# Side-chain replacements in a minibinder against a CHRD domain-containing protein

The target was a CHRD domain-containing protein from Acetobacteraceae.

Target sequence: MRCHSEFCGRSQYMIRSYLFAGLTLAAPVLAVAPAEARTQHVTGQFTPAAGVTETPSGSVTATLDDKKNLVTYHITWKGLSGPVMAAHFHGPADPGQDAGVLAPISGPYTSPLRGAVILTPEQVTALRAGRVYVNLHTAAHPDGEARAQLQVR

Starting minibinder sequence: QEEEREREFERFLNTKLGKKLLKEVRKKYPGLTEEEQKSVLRNMFFQAFNGASPEEIESKLREFLSQ

Predicted complex (target, then binder):
Amino acid sequence: MRCHSEFCGRSQYMIRSYLFAGLTLAAPVLAVAPAEARTQHVTGQFTPAAGVTETPSGSVTATLDDKKNLVTYHITWKGLSGPVMAAHFHGPADPGQDAGVLAPISGPYTSPLRGAVILTPEQVTALRAGRVYVNLHTAAHPDGEARAQLQVR
Amino acid sequence: QEEEREREFERFLNTKLGKKLLKEVRKKYPGLTEEEQKSVLRNMFFQAFNGASPEEIESKLREFLSQ
Repeated sequence: MRCHSEFCGRSQYMIRSYLFAGLTLAAPVLAVAPAEARTQHVTGQFTPAAGVTETPSGSVTATLDDKKNLVTYHITWKGLSGPVMAAHFHGPADPGQDAGVLAPISGPYTSPLRGAVILTPEQVTALRAGRVYVNLHTAAHPDGEARAQLQVR
Repeated sequence: QEEEREREFERFLNTKLGKKLLKEVRKKYPGLTEEEQKSVLRNMFFQAFNGASPEEIESKLREFLSQ
């Protein structure tokens, strides 16, 4: 008394072949593919640094050119305790964390402030991850008075 | 202090090396304004440690421009 190979083999094989092929055709669930990031928008809003009682405001707007590792920035501010003495990109850090200088922002420190900086690929990666911020330093707040966490759109 | 640093940077731009480097920045980034092109060099000039030589600045800029 032997089991028929017809019972188990052929129908199972045909069903598996079709289901496997059908599953592969249904597999592409792609998130919206980002446009190739040759130029991306970067934005951030200034808020007071920790422990600051002043009410600084303003914004960072910038473009990121991934092919050239170039950030072109436009920075505005008001409501600081005094003149800006220094400004930098800082990172990598999440909101609420501090980090060292990533790249300089040279003066003269008048609002609006425009300029461009070349970043390393590692620094570009941190920027795209939302782990870069701009800090404005004043005489009253040498560790920073206003902070803008940057988001790539 | 900032006026002194601005004078130092302007002196650098007037050297043979500074003029050459600005021309290279302009060539690589022709879409930037003249002030933006200068700011690329200004940021690099002051990113270097105190006492950085013109050769060190040139080497760093060429590294970024070769990417």

All structures and binding outcomes described here were predicted by computation, and none was measured in an experiment.

## Helix 3 and its surroundings

In trial 1, introducing N43L into binder helix 3 was predicted to lower binding sharply relative to the starting design. N43 had hydrogen-bonded to target Y73 and S106 and to the backbone of S106 and A116, while resting against P104. With leucine, no reliable complex emerged. Leucine is similar in size but has no polar group, so it probably left these partners unsatisfied.

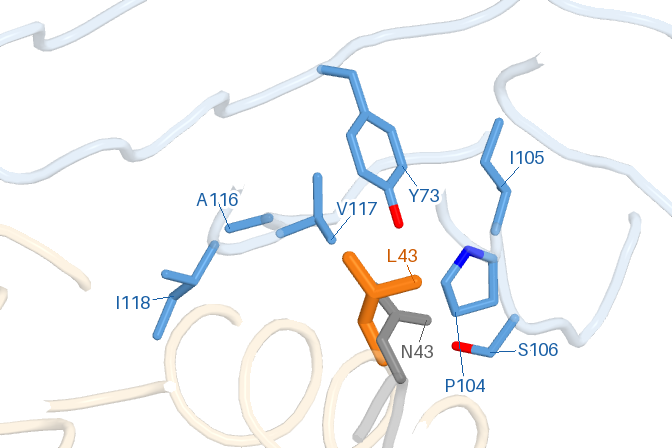
N43L laid onto the earlier pose near target Y73, S106 and A116, with the old side chain gray, the new one orange and target residues blue. In every panel, a dashed line is a polar contact in that particular model; a bond that most other predictions lack is treated as absent in the text.

In trial 2, the N43K variant was expected to bind far less tightly than the running best, still the starting design. It could not be placed on the target with confidence. Lysine is long and charged and can only donate hydrogen bonds, which suggested that polarity could not substitute for a short amide that both donates and accepts.

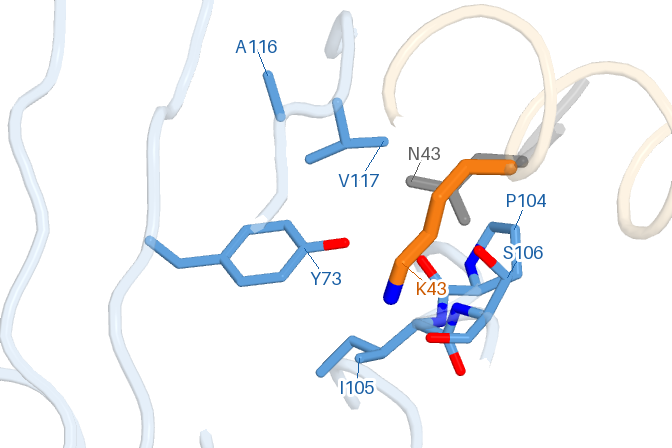
N43K laid onto the earlier pose, with target Y73, P104, S106 and A116.

For N43W in trial 3, the predicted outcome was a large loss. The asparagine's hydrogen bonds again gave way to an uncertain pose. A bulky indole was probably unable to fit among closely spaced partners, some of them backbone groups with little freedom to move.

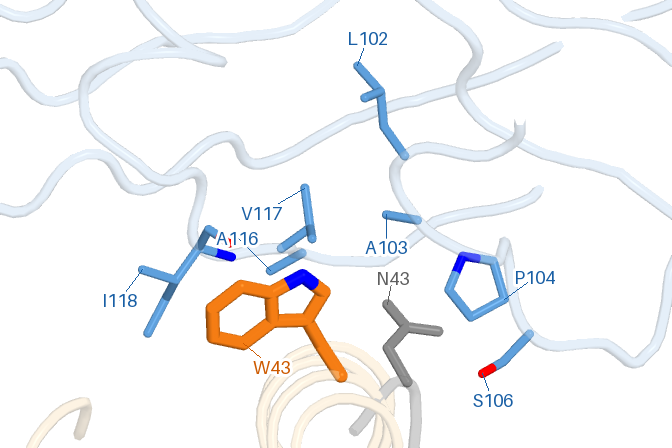
N43W with target P104, S106, A116 and V117.

Trial 4 evaluated R42L with N43Y, and the result was a far looser binder in the prediction. Binder R42 had leaned on target S106, beside the N43 network, and no dependable pose remained. The earlier trials pointed to the loss of N43 as a sufficient cause, leaving the effect of R42L unknown.

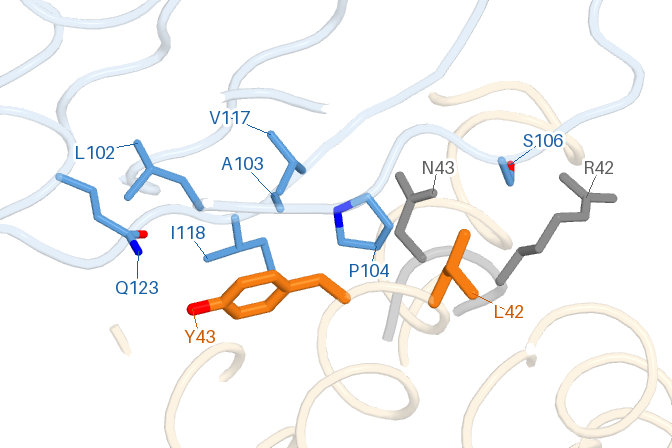
R42L and N43Y with target P104, S106, V117 and I118.

Introducing P30L and N43M in trial 5 lowered predicted binding greatly. P30, in the binder loop before helix 3, had only grazed target K68, and the variant had no well-defined placement. Methionine is flexible but cannot reproduce an amide's hydrogen bonds, making position 43 the likelier cause, although the replacements were not separated.

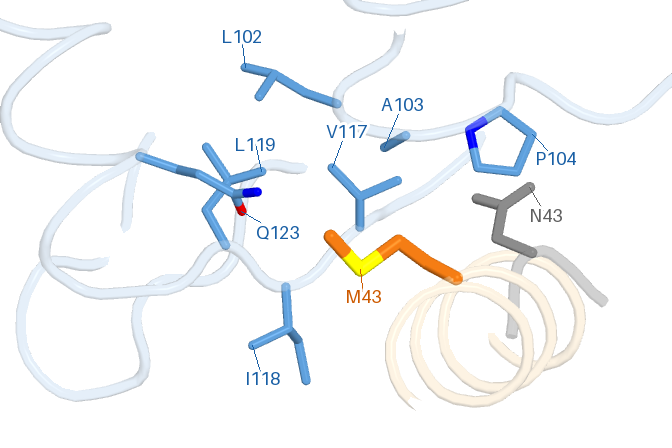
N43M with target P104, V117 and I118.

The S39F variant of trial 6 was computed to bind much less tightly than the running best. S39, one helical turn from N43, had lain against target G115 and hydrogen-bonded to the backbone of A116. Phenylalanine yielded no trustworthy pose. The helix apparently approached this target strand too closely to admit a ring, which also lacked the hydroxyl.

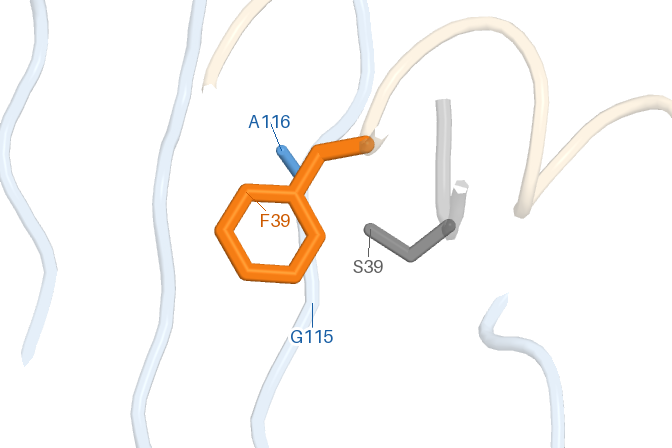
S39F with target G115 and A116.

For L32G with F64N in trial 7, the modelled outcome was a heavy loss. Binder L32 in the loop had covered target L70 and T72, and F64 in helix 4 had covered I118 and T120. No convincing complex formed without them. Both replacements removed hydrophobic surface, and either could have been responsible.

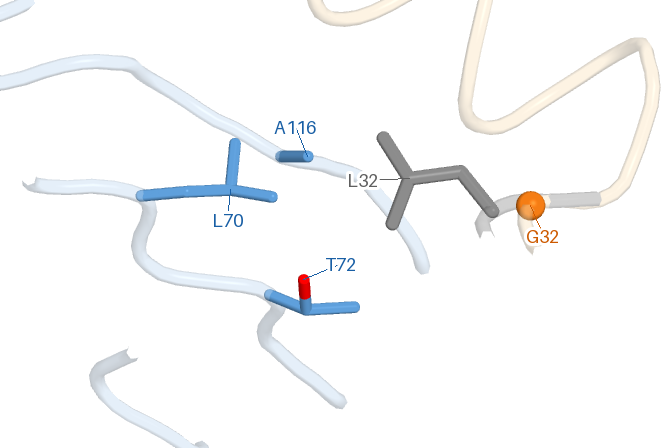
L32G with target L70, T72 and A116.

Trial 8 evaluated E6D with V40A, giving a looser predicted binder. In helix 1, E6 had brushed target P108, whereas D6 made no lasting contact. In helix 3, V40 had touched target A116 and I118, whereas A40 retained only A116, now with a hydrogen bond between backbones.

The pose shifted. Binder E2 reached target A86 and H88, but N43 lost its bonds to Y73 and the S106 backbone, and binder K28 lost its backbone bond to K68. The smaller alanine may have let the helix settle out of register, though E6D could have contributed.

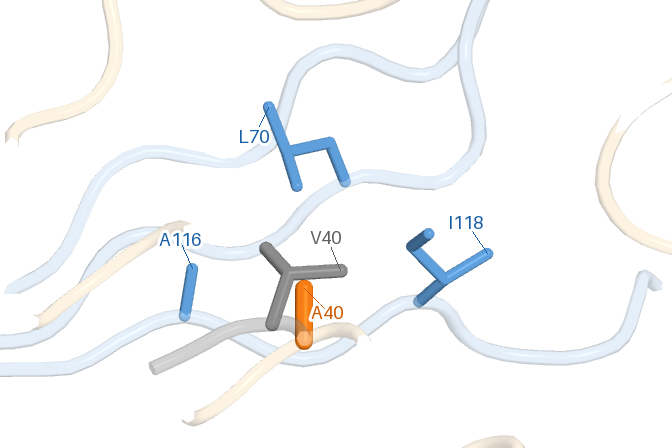
V40A with target L70, A116 and I118.

## The loop before helix 3

Introducing G31E in trial 9 raised predicted binding. The glycine had made no steady contact, whereas the glutamate formed a salt bridge with target K68. It also lay near the like-charged target D65, but the attraction apparently outweighed that repulsion. G31E was carried forward in the new running best.

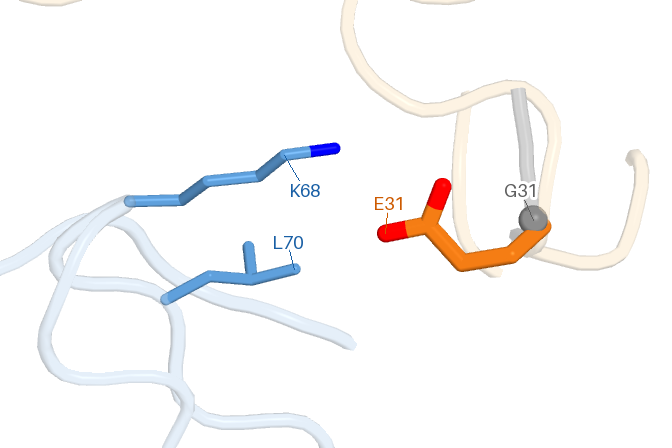
G31E with target K68 and L70.

## The helical face and its edges

In trial 10, the variant carrying N43W and F64W was predicted to bind far less tightly than the running best. N43 had held its usual hydrogen bonds and F64 had contacted target I118, L119 and T120, but the variant found no reliable pose. N43W had already had this effect alone, so the trial said little about tryptophan at position 64.

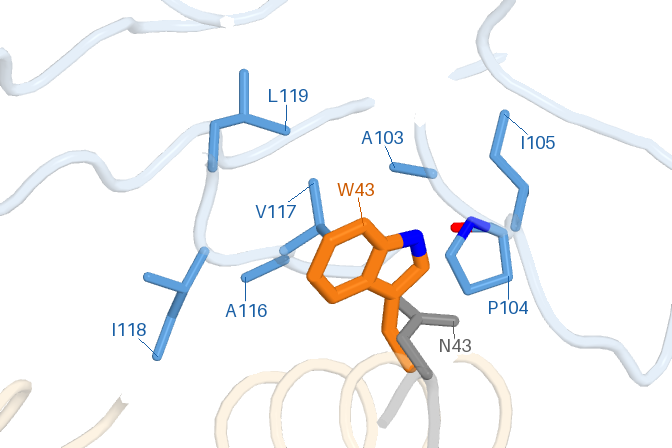
N43W laid onto the earlier pose, with target P104, A116, V117 and I118.

For K20T with F46Q in trial 11, the computed outcome was a gain. Binder position 20, in helix 2, had no persistent target contact before or after. In helix 3, F46 had only skimmed target P104 and S106, whereas Q46 settled against both. Binder E2 also gained a hydrogen bond to the backbone of target Y109. A flexible amide plausibly suited this partly polar loop better than a rigid ring, although K20T could have acted indirectly. Both replacements were kept.

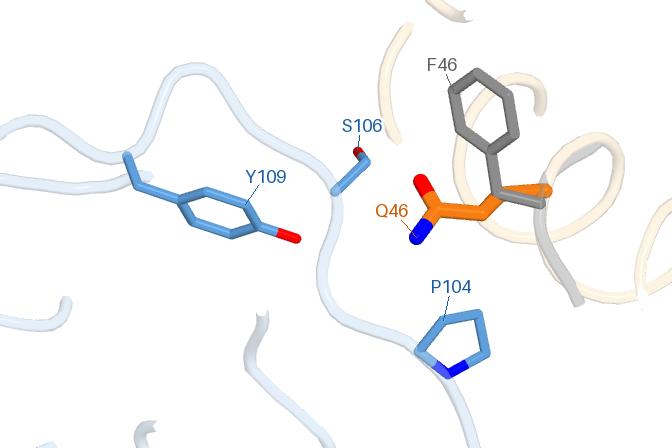
F46Q with target P104, S106 and Y109.

Trial 12 evaluated V40L with Q47S, and the resulting binder was predicted to be about as tight as the running best. L40 added target L70 and V117 to the valine's contacts with A116 and I118, while S47 kept only a faint touch on P104, where Q47 had rested.

Binder E2 and R42 gained hydrogen bonds to the backbone of target G107, but E2 lost its bond to Y109, and binder K28 and Y29 lost theirs to K68. The gains and losses appeared to cancel, and the pair was not retained.

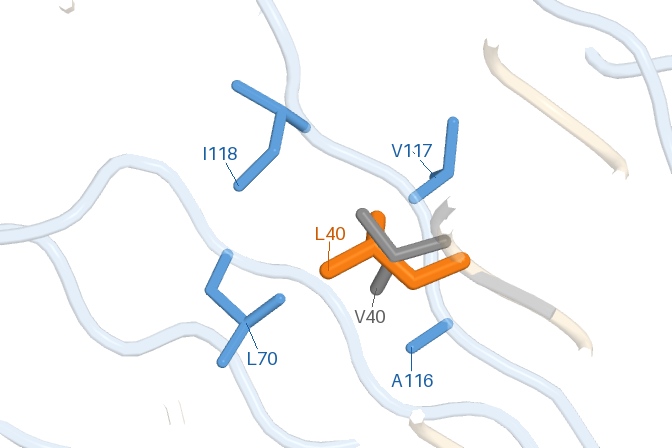
V40L with target L70, A116, V117 and I118.

Introducing Y29H and P54T in trial 13 lowered predicted binding sharply. Y29, in the binder loop, had hydrogen-bonded to the backbone of target K68 and lain across K68, L70 and I118. The shorter histidine kept K68 and L70 but lost the hydrogen bond and I118. The binder's K28 bond to target K68, E2 bond to Y109 and F64 contact with T120 also disappeared. Position 54, in helix 4, stayed off the interface, so the loss of tyrosine's reach was the more direct explanation, though an effect of P54T on the fold was not excluded.

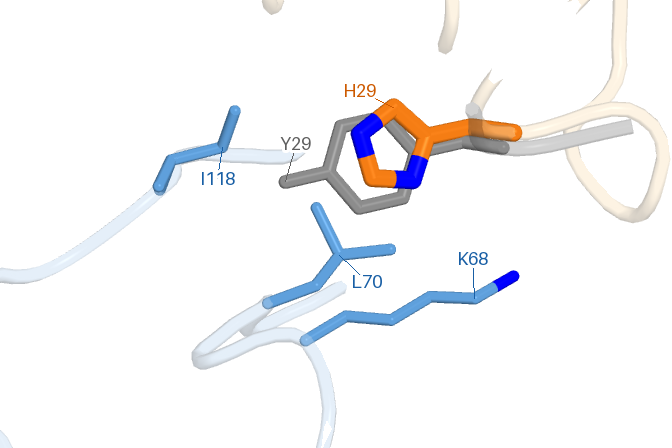
Y29H with target K68, L70 and I118.

In trial 14, the variant with E2Q and E36K was expected to bind less tightly than the running best. Binder E2, in helix 1, had touched target P108 and Y109 and hydrogen-bonded to the Y109 backbone. Q2 only rested against Y109. In helix 3, K36 contacted target T72 just as E36 had. The lost contacts may have mattered, as may a new positive charge in the vicinity of target R114, but the pair did not distinguish these explanations.

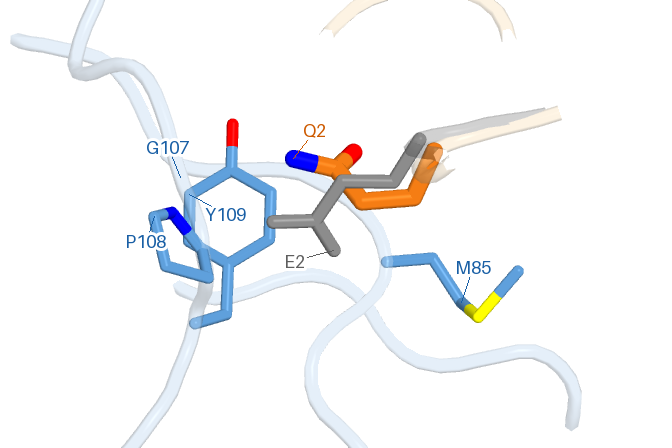
E2Q, with the old binder laid onto the new pose, near target G107, P108 and Y109.

For E36I with Q47S in trial 15, the predicted outcome was a gain. Binder position 36 exchanged its contact with target T72 for contacts with R114 and G115, while S47 lay against P104 as Q47 had. A branched nonpolar side chain can cover a strand's backbone and the aliphatic part of an arginine without burying a charge. E36I was therefore the likelier contributor, although neither replacement was tested alone. Both were carried forward.

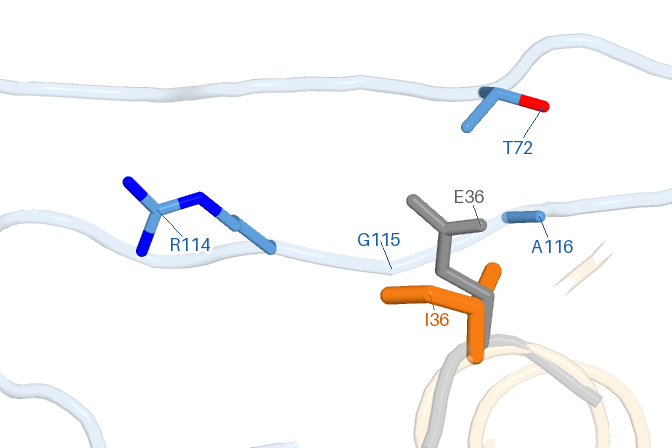
E36I with target T72, R114, G115 and A116.

## Helix 4 and the neighbouring face of helix 3

Trial 16 evaluated L65N in helix 4, which gave a looser binder in the prediction. Binder L65 had made only marginal contact with target I118, and N65 made no steady contact. Binder E2 also slipped off target P108. These small changes explained the result poorly, and the leucine may instead have supported the binder's own fold.

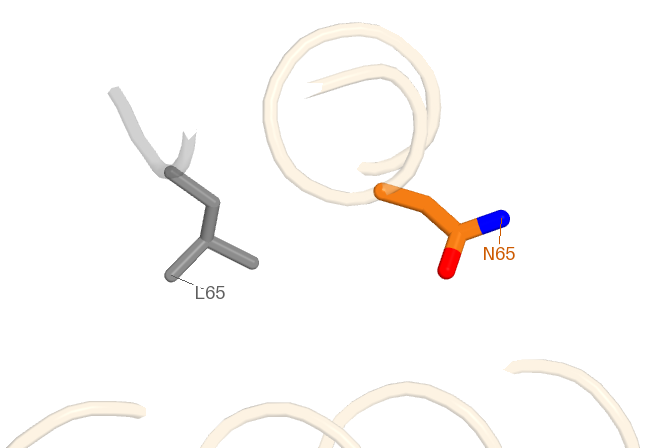
L65N, with the old binder laid onto the new pose and no target residue close enough to be drawn.

Introducing N43L and Q46R in trial 17 greatly lowered predicted binding. N43 had bonded to target Y73, S106 and A116, and Q46 had lain against P104 and S106, but the variant could not be positioned reliably. This matched N43L alone, suggesting that the accumulated gains had not made the asparagine dispensable. The effect of Q46R remained unknown.

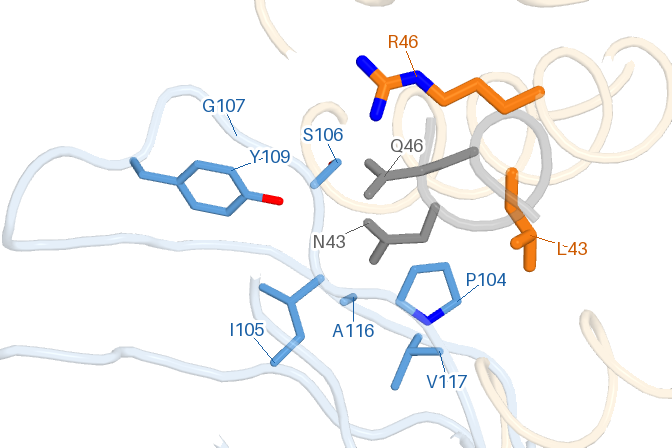
N43L and Q46R laid onto the earlier pose, with target P104, S106, Y109 and A116.

In trial 18, the F64L variant was predicted to bind more tightly than the running best. Binder F64 had contacted target I118 and T120, whereas L64 touched only I118, so the contacts did not account for the gain. The smaller side chain may have let helix 4 sit more comfortably while preserving hydrophobic cover. F64L was kept.

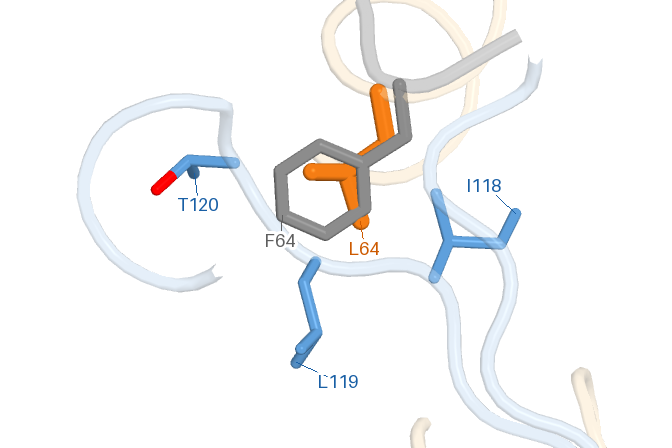
F64L with target I118, L119 and T120.

## The complete interface

The best design overall came from trial 18 and carried K20T, G31E, E36I, F46Q, Q47S and F64L. It was predicted to bind far better than the starting design, with a confidently modelled interface. In that complex, binder Q46 also hydrogen-bonded to target Y109, and binder Q67 to the backbone of L119.

Final sequence: QEEEREREFERFLNTKLGKTLLKEVRKKYPELTEEIQKSVLRNMFQSAFNGASPEEIESKLRELLSQ

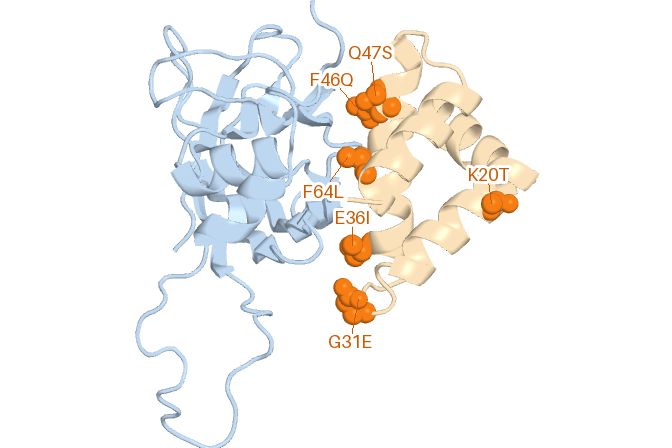
The whole final complex, with the target pale blue, the binder pale orange and the side chains that differ from the start as orange spheres.

The predictions favored a polar centre on binder helix 3, with asparagine at 43 bonding to target Y73, S106 and A116, and a small serine at 39 meeting the A116 backbone. Every variant that replaced either residue lost its reliable pose.

Around this centre, they favored moderate nonpolar side chains: valine at binder position 40 and leucine at 64 over target I118, leucine at 32 over L70, and isoleucine at 36 along R114 to A116. At the edges, they favored binder Y29 reaching both the target K68 backbone and I118, E31 pairing with the K68 side chain, and Q46 beside R42 on the target loop around S106. Of these, only E31 and L64 were supported by single replacements.

The predictions argued most clearly against replacing binder N43, adding bulk at 39, or exchanging L65 for asparagine. Paired replacements also suggested avoiding shorter side chains at 29, 32 and 40, a polar residue at 64, and lysine at 36 together with the loss of E2.